Interviewer: The target is orotidine 5'-phosphate decarboxylase from Gammaproteobacteria.

Target sequence: MKTKKVHSILHNVIDPSSCRLKIGKEMFTRFGPQFVTQLQQQGFDIFLDLKFHDIPNTVARAVAAAADLGVWMVNVHASGGSRMMRAAKESLSSFGKEAPLLTAVTVLTSMDQSDLH

Starting minibinder: QDIFFADYHMYLVELDNGDKIFLLASRDDNYYALVLRGKRLYAYRISEEEFKRILDEGRVLFEYEQ

Co-folded model of the target and the binder:
């Protein structure tokens, strides 16, 4: 593709304050944390959508590892229970303002309205 | 303003001069070209025809569908 042709196309600038990408289990498994870091170096913020679900200590370590990558957001399954979710939240306490957002996915959040009566 | 891509098909495309562009097609039928200039990511909304033309004529280095 010739560079001059591309410049004639690139005229409808959005200029967002942040461009965010969701990275799920497949992409993270295929390309690993280095790909996440490379996208962040390219200016993207990353939602690392791995939905951690394990015993509390394991999830706490995984959430801290995501925080070490510098991701924007990471999540867990709420079905893992309050002990797991507390451990995940506490693992972020030492990161300060650099901590990712931490969210939990529930059964109700993942259900389509058509799946209810 | 912030742009979030949850469901998308992303390509990294190399141009003749070695410059690289991210192309994204989002689920809502919107198409984007994203270019890093300095430390800032510039996003351009483009047509489907323009998206396909860049994709066809450029060198695809990487492709992923989320």
């Amino acid at each position: 593709m010739k560079t001059k042709k591309v410049h004639s196309i690139l005229h409808n600038v959005i200029d967002p304050s942040s461009c965010r990408l969701k990275i799920g289990k497949e992409m993270f498994t295929r390309f690993g944390p280095q790909f996440v870091t490379q996208l962040q170096q390219q200016g993207f913020d990353i939602f690392l959508d791995l939905k951690f679900h394990d015993i509390p200590n394991t999830v706490a370590r995984a959430v801290a590892a995501a925080a070490d990558l510098g991701v924007w957001m990471v999540n867990v399954h709420a079905s893992g229970g309050s002990r797991m979710m507390r451990a995940a939240k506490e693992s972020l306490s030492s990161f300060g303002k650099e901590a990712p957002l931490l969210t939990a996915v529930t059964v109700l959040t993942s259900m389509d309205q058509s799946d209810l009566h | 303003q912030d742009i979030f891509f949850a469901d998308y098909h992303m390509y990294l495309v190399e141009l003749d001069n070695g410059d690289k562009i991210f192309l994204l097609a989002s689920r809502d039928d919107n198409y984007y070209a994203l270019v890093l200039r300095g430390k800032r990511l510039y996003a351009y909304r483009i047509s489907e025809e323009e998206f396909k033309r860049i994709l066809d004529e450029g060198r695809v280095l990487f492709e992923y569908e989320q």

All structures and binding effects discussed here are computed predictions, not measurements.

What do the binder substitutions A43L and E50D do?

Designer: Together they are predicted to be beneficial, and this design becomes the current lead. Binder L43 keeps alanine's backbone hydrogen bond to target I14, and rests against target I14 and F44 instead of P16. Position 50 touches target I9 either way. Better hydrophobic filling by leucine is plausible, though its effect is not isolated.

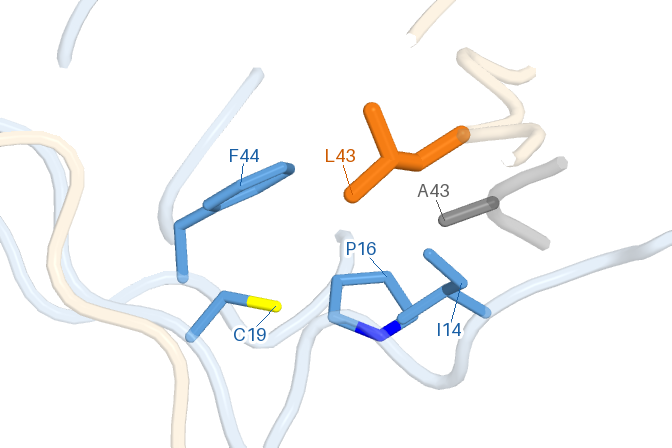
A43L beside target I14, P16, C19 and F44, with the old side chain gray, the new one orange and target residues blue. Each close-up shows one of several predicted models, with close polar atoms joined by dashes; only those that persist from model to model count as bonds in the text.

Interviewer: What about L34F with F62W?

Designer: That is expected to hurt, so neither is kept. Binder position 34 still meets target F44, and W62 reaches target F31 as well as R30. However, binder R40 and L41 lose contacts with target Q42 and Q38, respectively, suggesting that the larger rings disturb the fit.

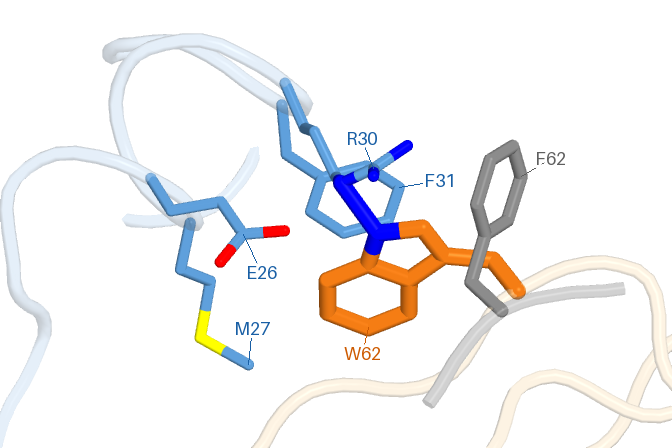
F62W near target E26, M27, R30 and F31.

Interviewer: And F62W paired with R53E?

Designer: It is predicted to bind much more weakly. Binder E53 replaces a like-charge encounter with a salt bridge to target K5, and W62 adds target M27 and F31. Meanwhile, binder F5 loses target C19 and binder Y8 loses target L21, which may outweigh those gains.

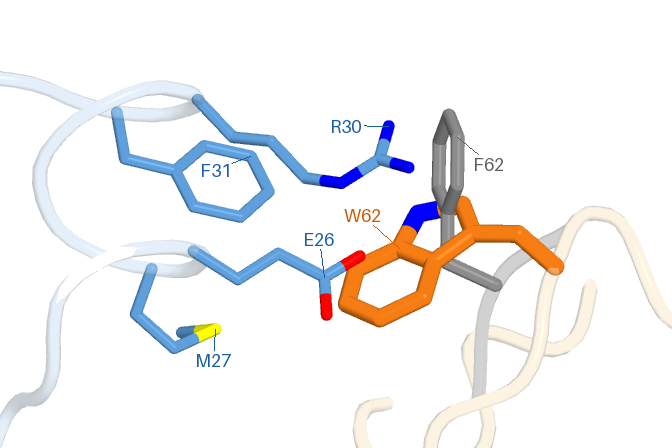
F62W with target E26, M27, R30 and F31.

Interviewer: How do N17V and L43T fare?

Designer: They are predicted to be strongly deleterious. In the current lead, N17 hydrogen-bonds to target T3, and L43 lies against target I14 and F44. Valine cannot make that side-chain bond and threonine offers less nonpolar surface, but the variant cannot be placed reliably, so its contacts are unknown.

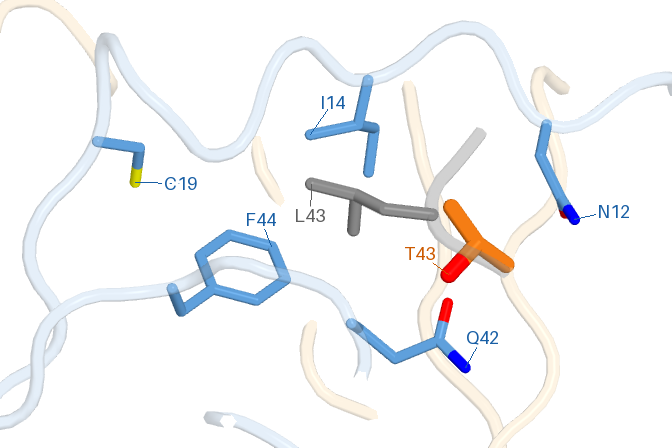
L43T among target N12, I14, C19, Q42 and F44.

Interviewer: What happens with Q1N, D2A and Y44A?

Designer: This step is expected to hurt badly. Binder Y44 spans target L10, H11 and V13, whereas alanine reaches only L10. Position 1 loses its backbone hydrogen bond to target S18, although A2 gains target R20. Removing the aromatic cover is one likely cost.

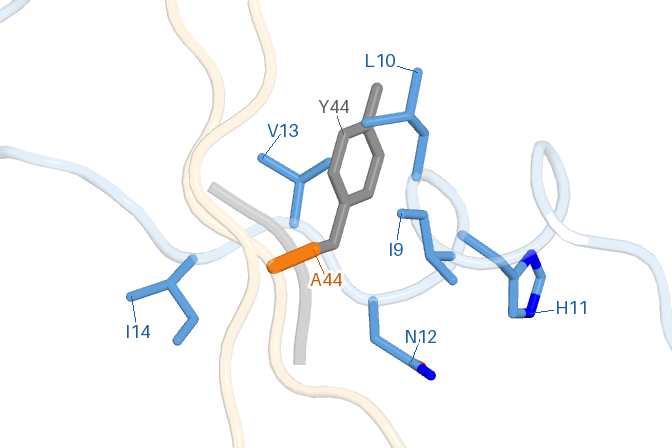
Y44A beside target residues I9 through I14.

Interviewer: And D16E with L36M?

Designer: They are predicted to be neutral, and the current lead stays. Binder D16 hydrogen-bonds to target M1 and T3, while glutamate merely grazes target K2. Either residue at 36 only brushes target Q38. The contacts do not explain why the lost bonds cost so little.

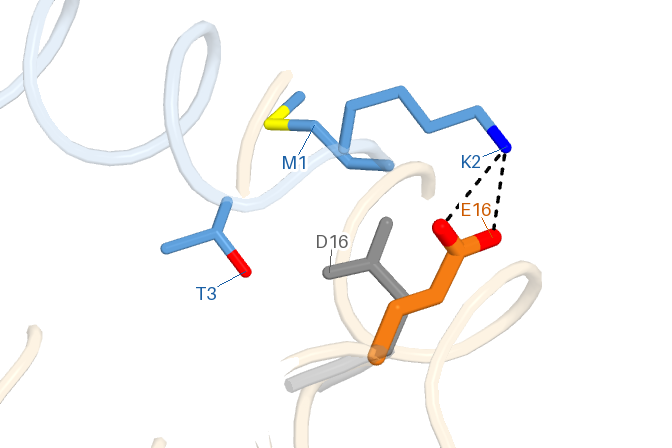
D16E near target M1, K2 and T3.

Interviewer: What do I3V and R37P do?

Designer: They are predicted to destabilize the complex greatly. Binder V3 keeps the backbone pairing with target S18 and R20 but no longer reaches target I14. Proline removes the hydrogen bond from binder R37 to target H7 and, lacking a backbone NH, may also distort its strand.

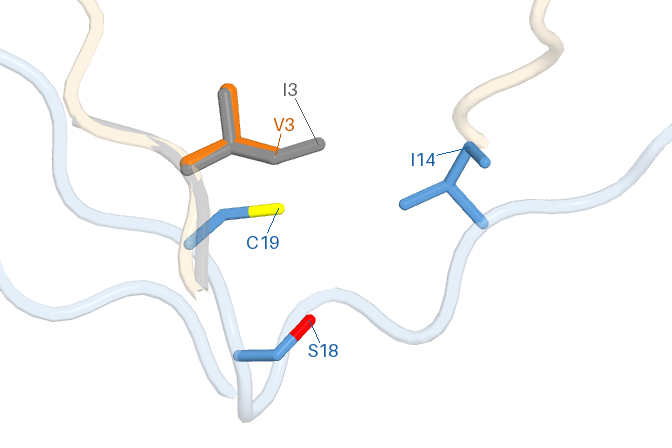
I3V beside target I14, S18 and C19.

Interviewer: How about D16T, R53I and F62Q?

Designer: That design is predicted to bind more weakly. Binder position 16 loses its hydrogen bonds to target M1 and T3, and position 53 leaves target M1 and K5. Binder Q62 hydrogen-bonds to target R30, where the ring had rested, but that apparently cannot compensate.

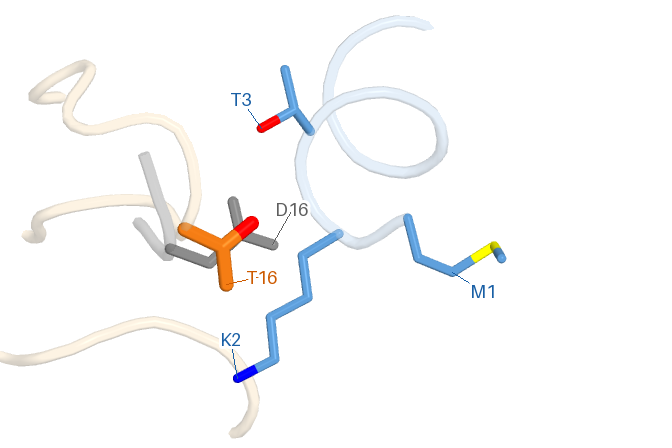
D16T with target M1, K2 and T3.

Interviewer: And D2T with L41S?

Designer: The pair is predicted to be highly deleterious. Binder T2 gains target R20, but S41 only skims target Q38 and L39, where leucine sat snugly. Serine is probably too small and polar for that helix face.

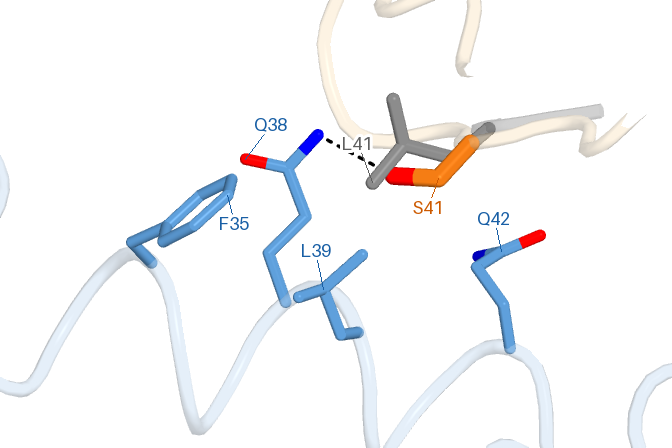
L41S facing target F35, Q38, L39 and Q42.

Interviewer: What comes of D2I, L12E and N17D?

Designer: They are expected to help, and all three enter the current lead. Binder I2 lies against target S18 and R20, where aspartate hardly made contact, and E12 sits more closely against target F31 than leucine did. Binder D17 keeps the hydrogen bond to target T3, adds one to its backbone and touches target K2, while binder D19 also bonds to T3. Aspartate suits the exposed NH groups at the start of a helix, which may contribute.

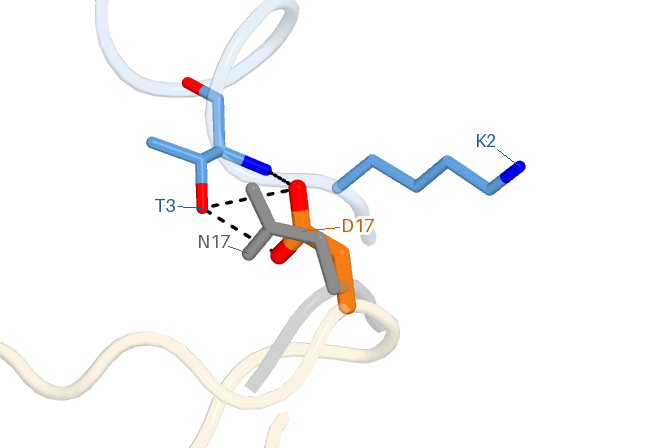
N17D beside target K2 and T3.

Interviewer: From there, what about I3V and R53S?

Designer: Much weaker binding is predicted. Valine again loses target I14, and serine retains only a glancing contact with target M1. Binder D17 and D19 also give up hydrogen bonds to target T3. Isoleucine's extra reach may matter, though I3V never appears alone.

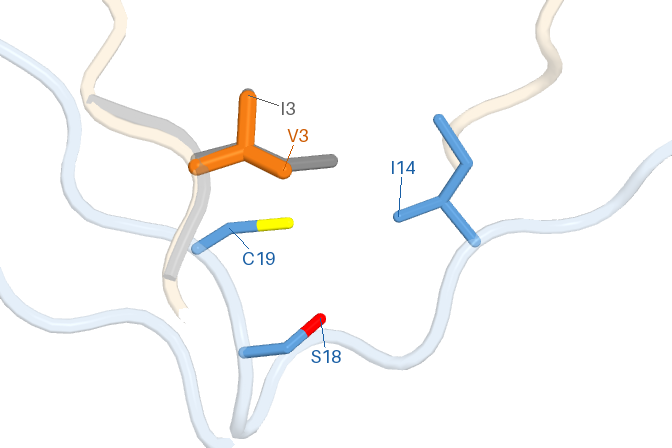
I3V with target I14, S18 and C19.

Interviewer: And F5L with Q66L?

Designer: They are predicted to destabilize the complex. Binder L5 preserves the strand pairing and the contact with target L21, but loses target C19. Binder L66 still meets target M27, yet cannot make glutamine's hydrogen bond to the target G24 backbone. Either loss could be responsible.

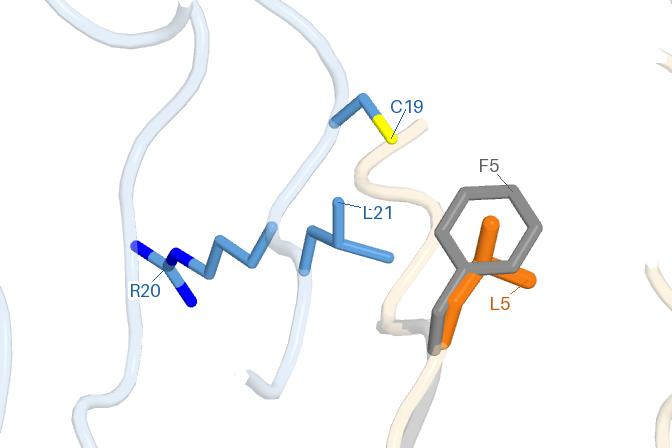
F5L against target C19, R20 and L21.

Interviewer: What is the effect of I2R, R53W and I54F?

Designer: Predicted binding is about unchanged, so they are not carried forward. Binder R2 gains a salt bridge to target D45 but sits near the positive target R20. Binder W53 extends from target M1 to K5, V6 and I9, and F54 trades target M1 for L10. Binder L15 and D16 lose contacts, so gains and losses may cancel.

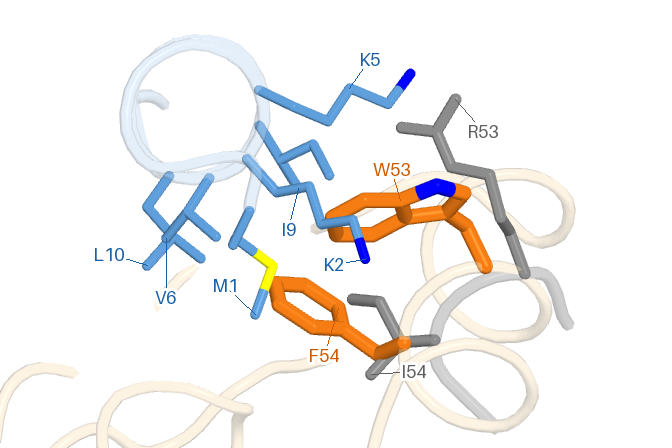
R53W and I54F among target M1, K2, K5, V6, I9 and L10.

Interviewer: How do A6S and Y64S fare?

Designer: This design is predicted to bind more tightly and becomes the current lead. Binder position 6 keeps its backbone hydrogen bond to target K22. Binder Y64 covered target E26, M27, R30 and F31, while serine meets only E26, with a hydrogen bond. Binder M10 gains target F31, and V35 gains target H7. The interface may settle more comfortably, though the local contacts alone do not explain the gain.

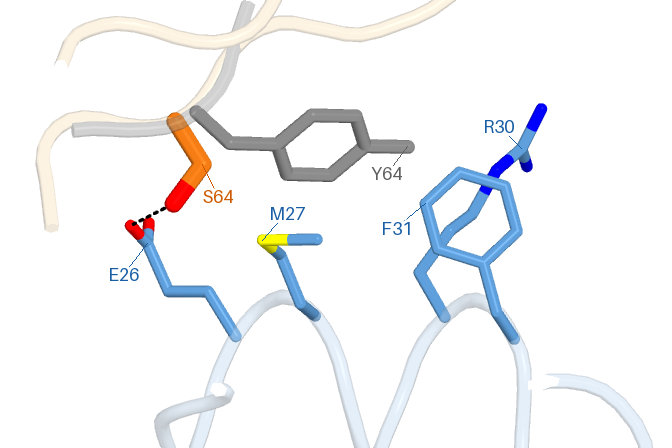
Y64S near target E26, M27, R30 and F31.

Interviewer: What about L41K, Y44R and E57S?

Designer: They are expected to hurt severely. Binder position 41 loses target Q38 and L39, and position 44 loses target L10 and V13, while S57 still touches target M1. Charged side chains seem poor replacements on these largely nonpolar patches.

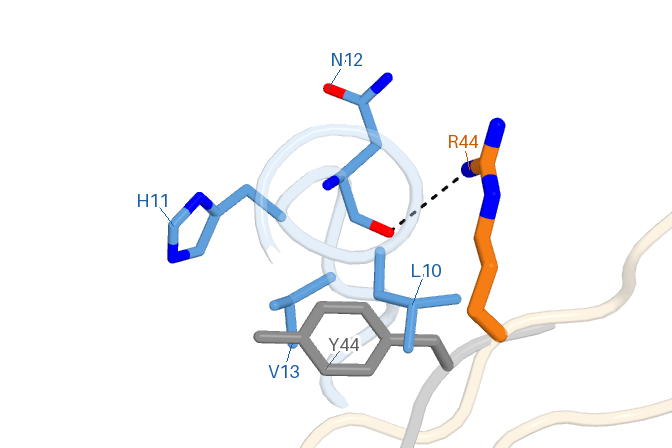
Y44R beside target L10, H11, N12 and V13.

Interviewer: And L15F, D19P and Q66L?

Designer: This step is predicted to be strongly destabilizing. Binder position 15 exchanges target T3 for M1, proline removes a hydrogen bond to target T3, and L66 loses the one to target G24. Binder D16 also stops bonding to target M1, suggesting a disturbed loop.

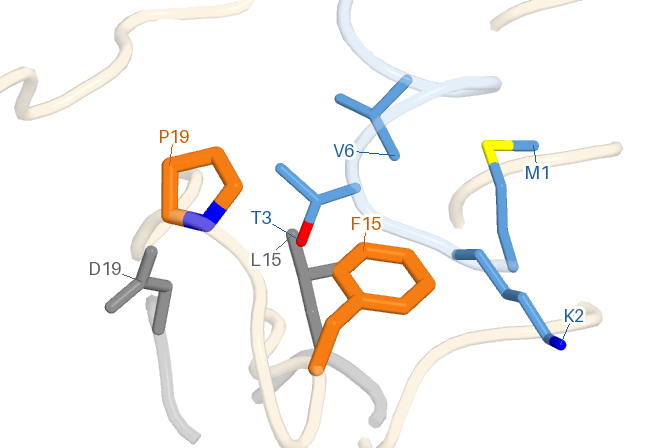
L15F and D19P near target M1, K2, T3 and V6.

Interviewer: What do I3L, L41Q and F62Y do?

Designer: They are predicted to weaken binding greatly. Binder L3 keeps isoleucine's contacts, and Y62 adds a hydrogen bond to target E26. Binder Q41 retains its backbone bond to target Q42 but gives up leucine's fit against target Q38, L39 and Q42. That echoes the other polar substitutions at 41, without proving the cause.

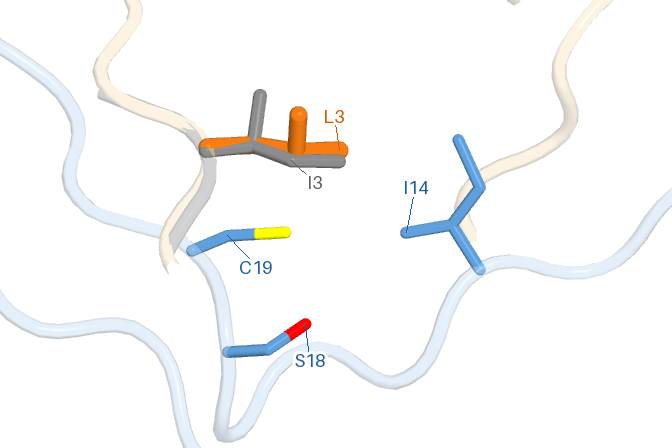
I3L beside target I14, S18 and C19.

Interviewer: And I21L with R53K?

Designer: The pair is predicted to be neutral and is not kept. Binder position 21 still only grazes target V6. Lysine, like arginine, touches target M1 and sits near the positive target K5, so similar chemistry gives similar contacts.

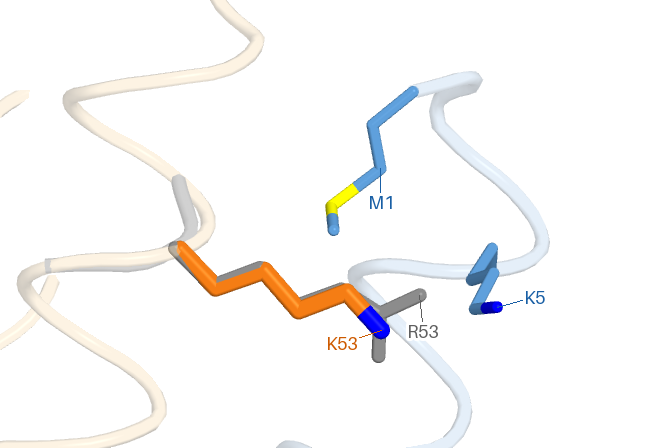
R53K near target M1 and K5.

Interviewer: What happens with F4D and E12L?

Designer: They are predicted to be very deleterious. Binder F4 rests on target R20, F47 and W72, whereas aspartate forms a salt bridge with target K22, near the negative target D49. Binder position 12 loses its salt bridge to target R30 and its contact with target F31. The binder's first strand also appears to slip along the target strand, perhaps for want of its aromatic anchor.

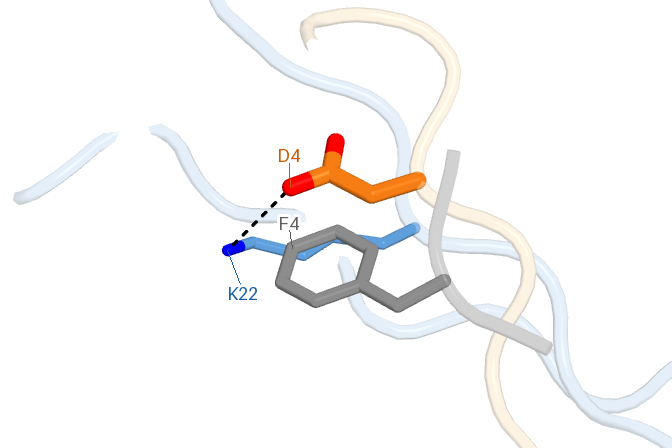
F4D near target K22, with the old binder overlaid on the new pose.

Interviewer: Which design is best overall?

Designer: The current lead, carrying D2I, A6S, L12E, N17D, A43L, E50D and Y64S. It is predicted to bind far more tightly than the starting design, and its interface is modelled with confidence.

Final sequence: QIIFFSDYHMYEVELDDGDKIFLLASRDDNYYALVLRGKRLYLYRISEEDFKRILDEGRVLFESEQ

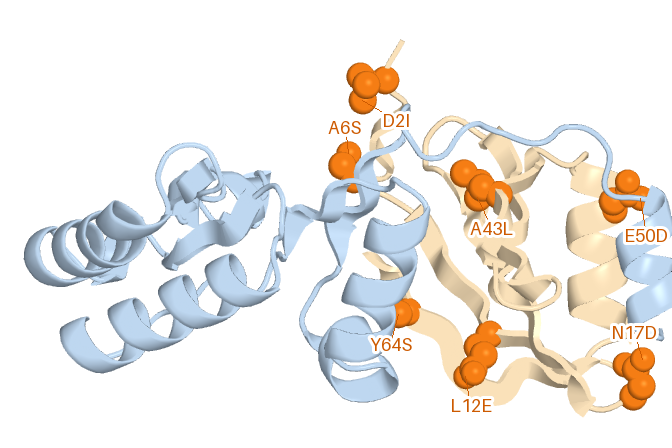
The whole final complex, with the target pale blue, the binder pale orange and side chains that differ from the start as orange spheres.

Interviewer: So what does this target want from a binder?

Designer: The predictions favor backbone pairing supported by hydrophobic side chains. Binder I3 and F5 pair with target S18, R20 and K22, while binder L43 and R45 pair with target I14 and N12. Around those bonds, they favor isoleucine at binder position 3, aromatic rings at 4, 5 and 44, and leucines at 41 and 43.

At the edges, they favor well-placed polar groups: binder D17 and D19 at target T3, E12 at target R30, a small serine at 64 beside target E26, and Q66 at target G24. Binder positions 16 and 53 tolerate some change.

Since substitutions always come in groups, these preferences are inferences. The predictions argue against shrinking the hydrophobic anchors or making them polar, against proline in the contacting strands, and against tryptophan at 62, whose added contacts come with losses elsewhere.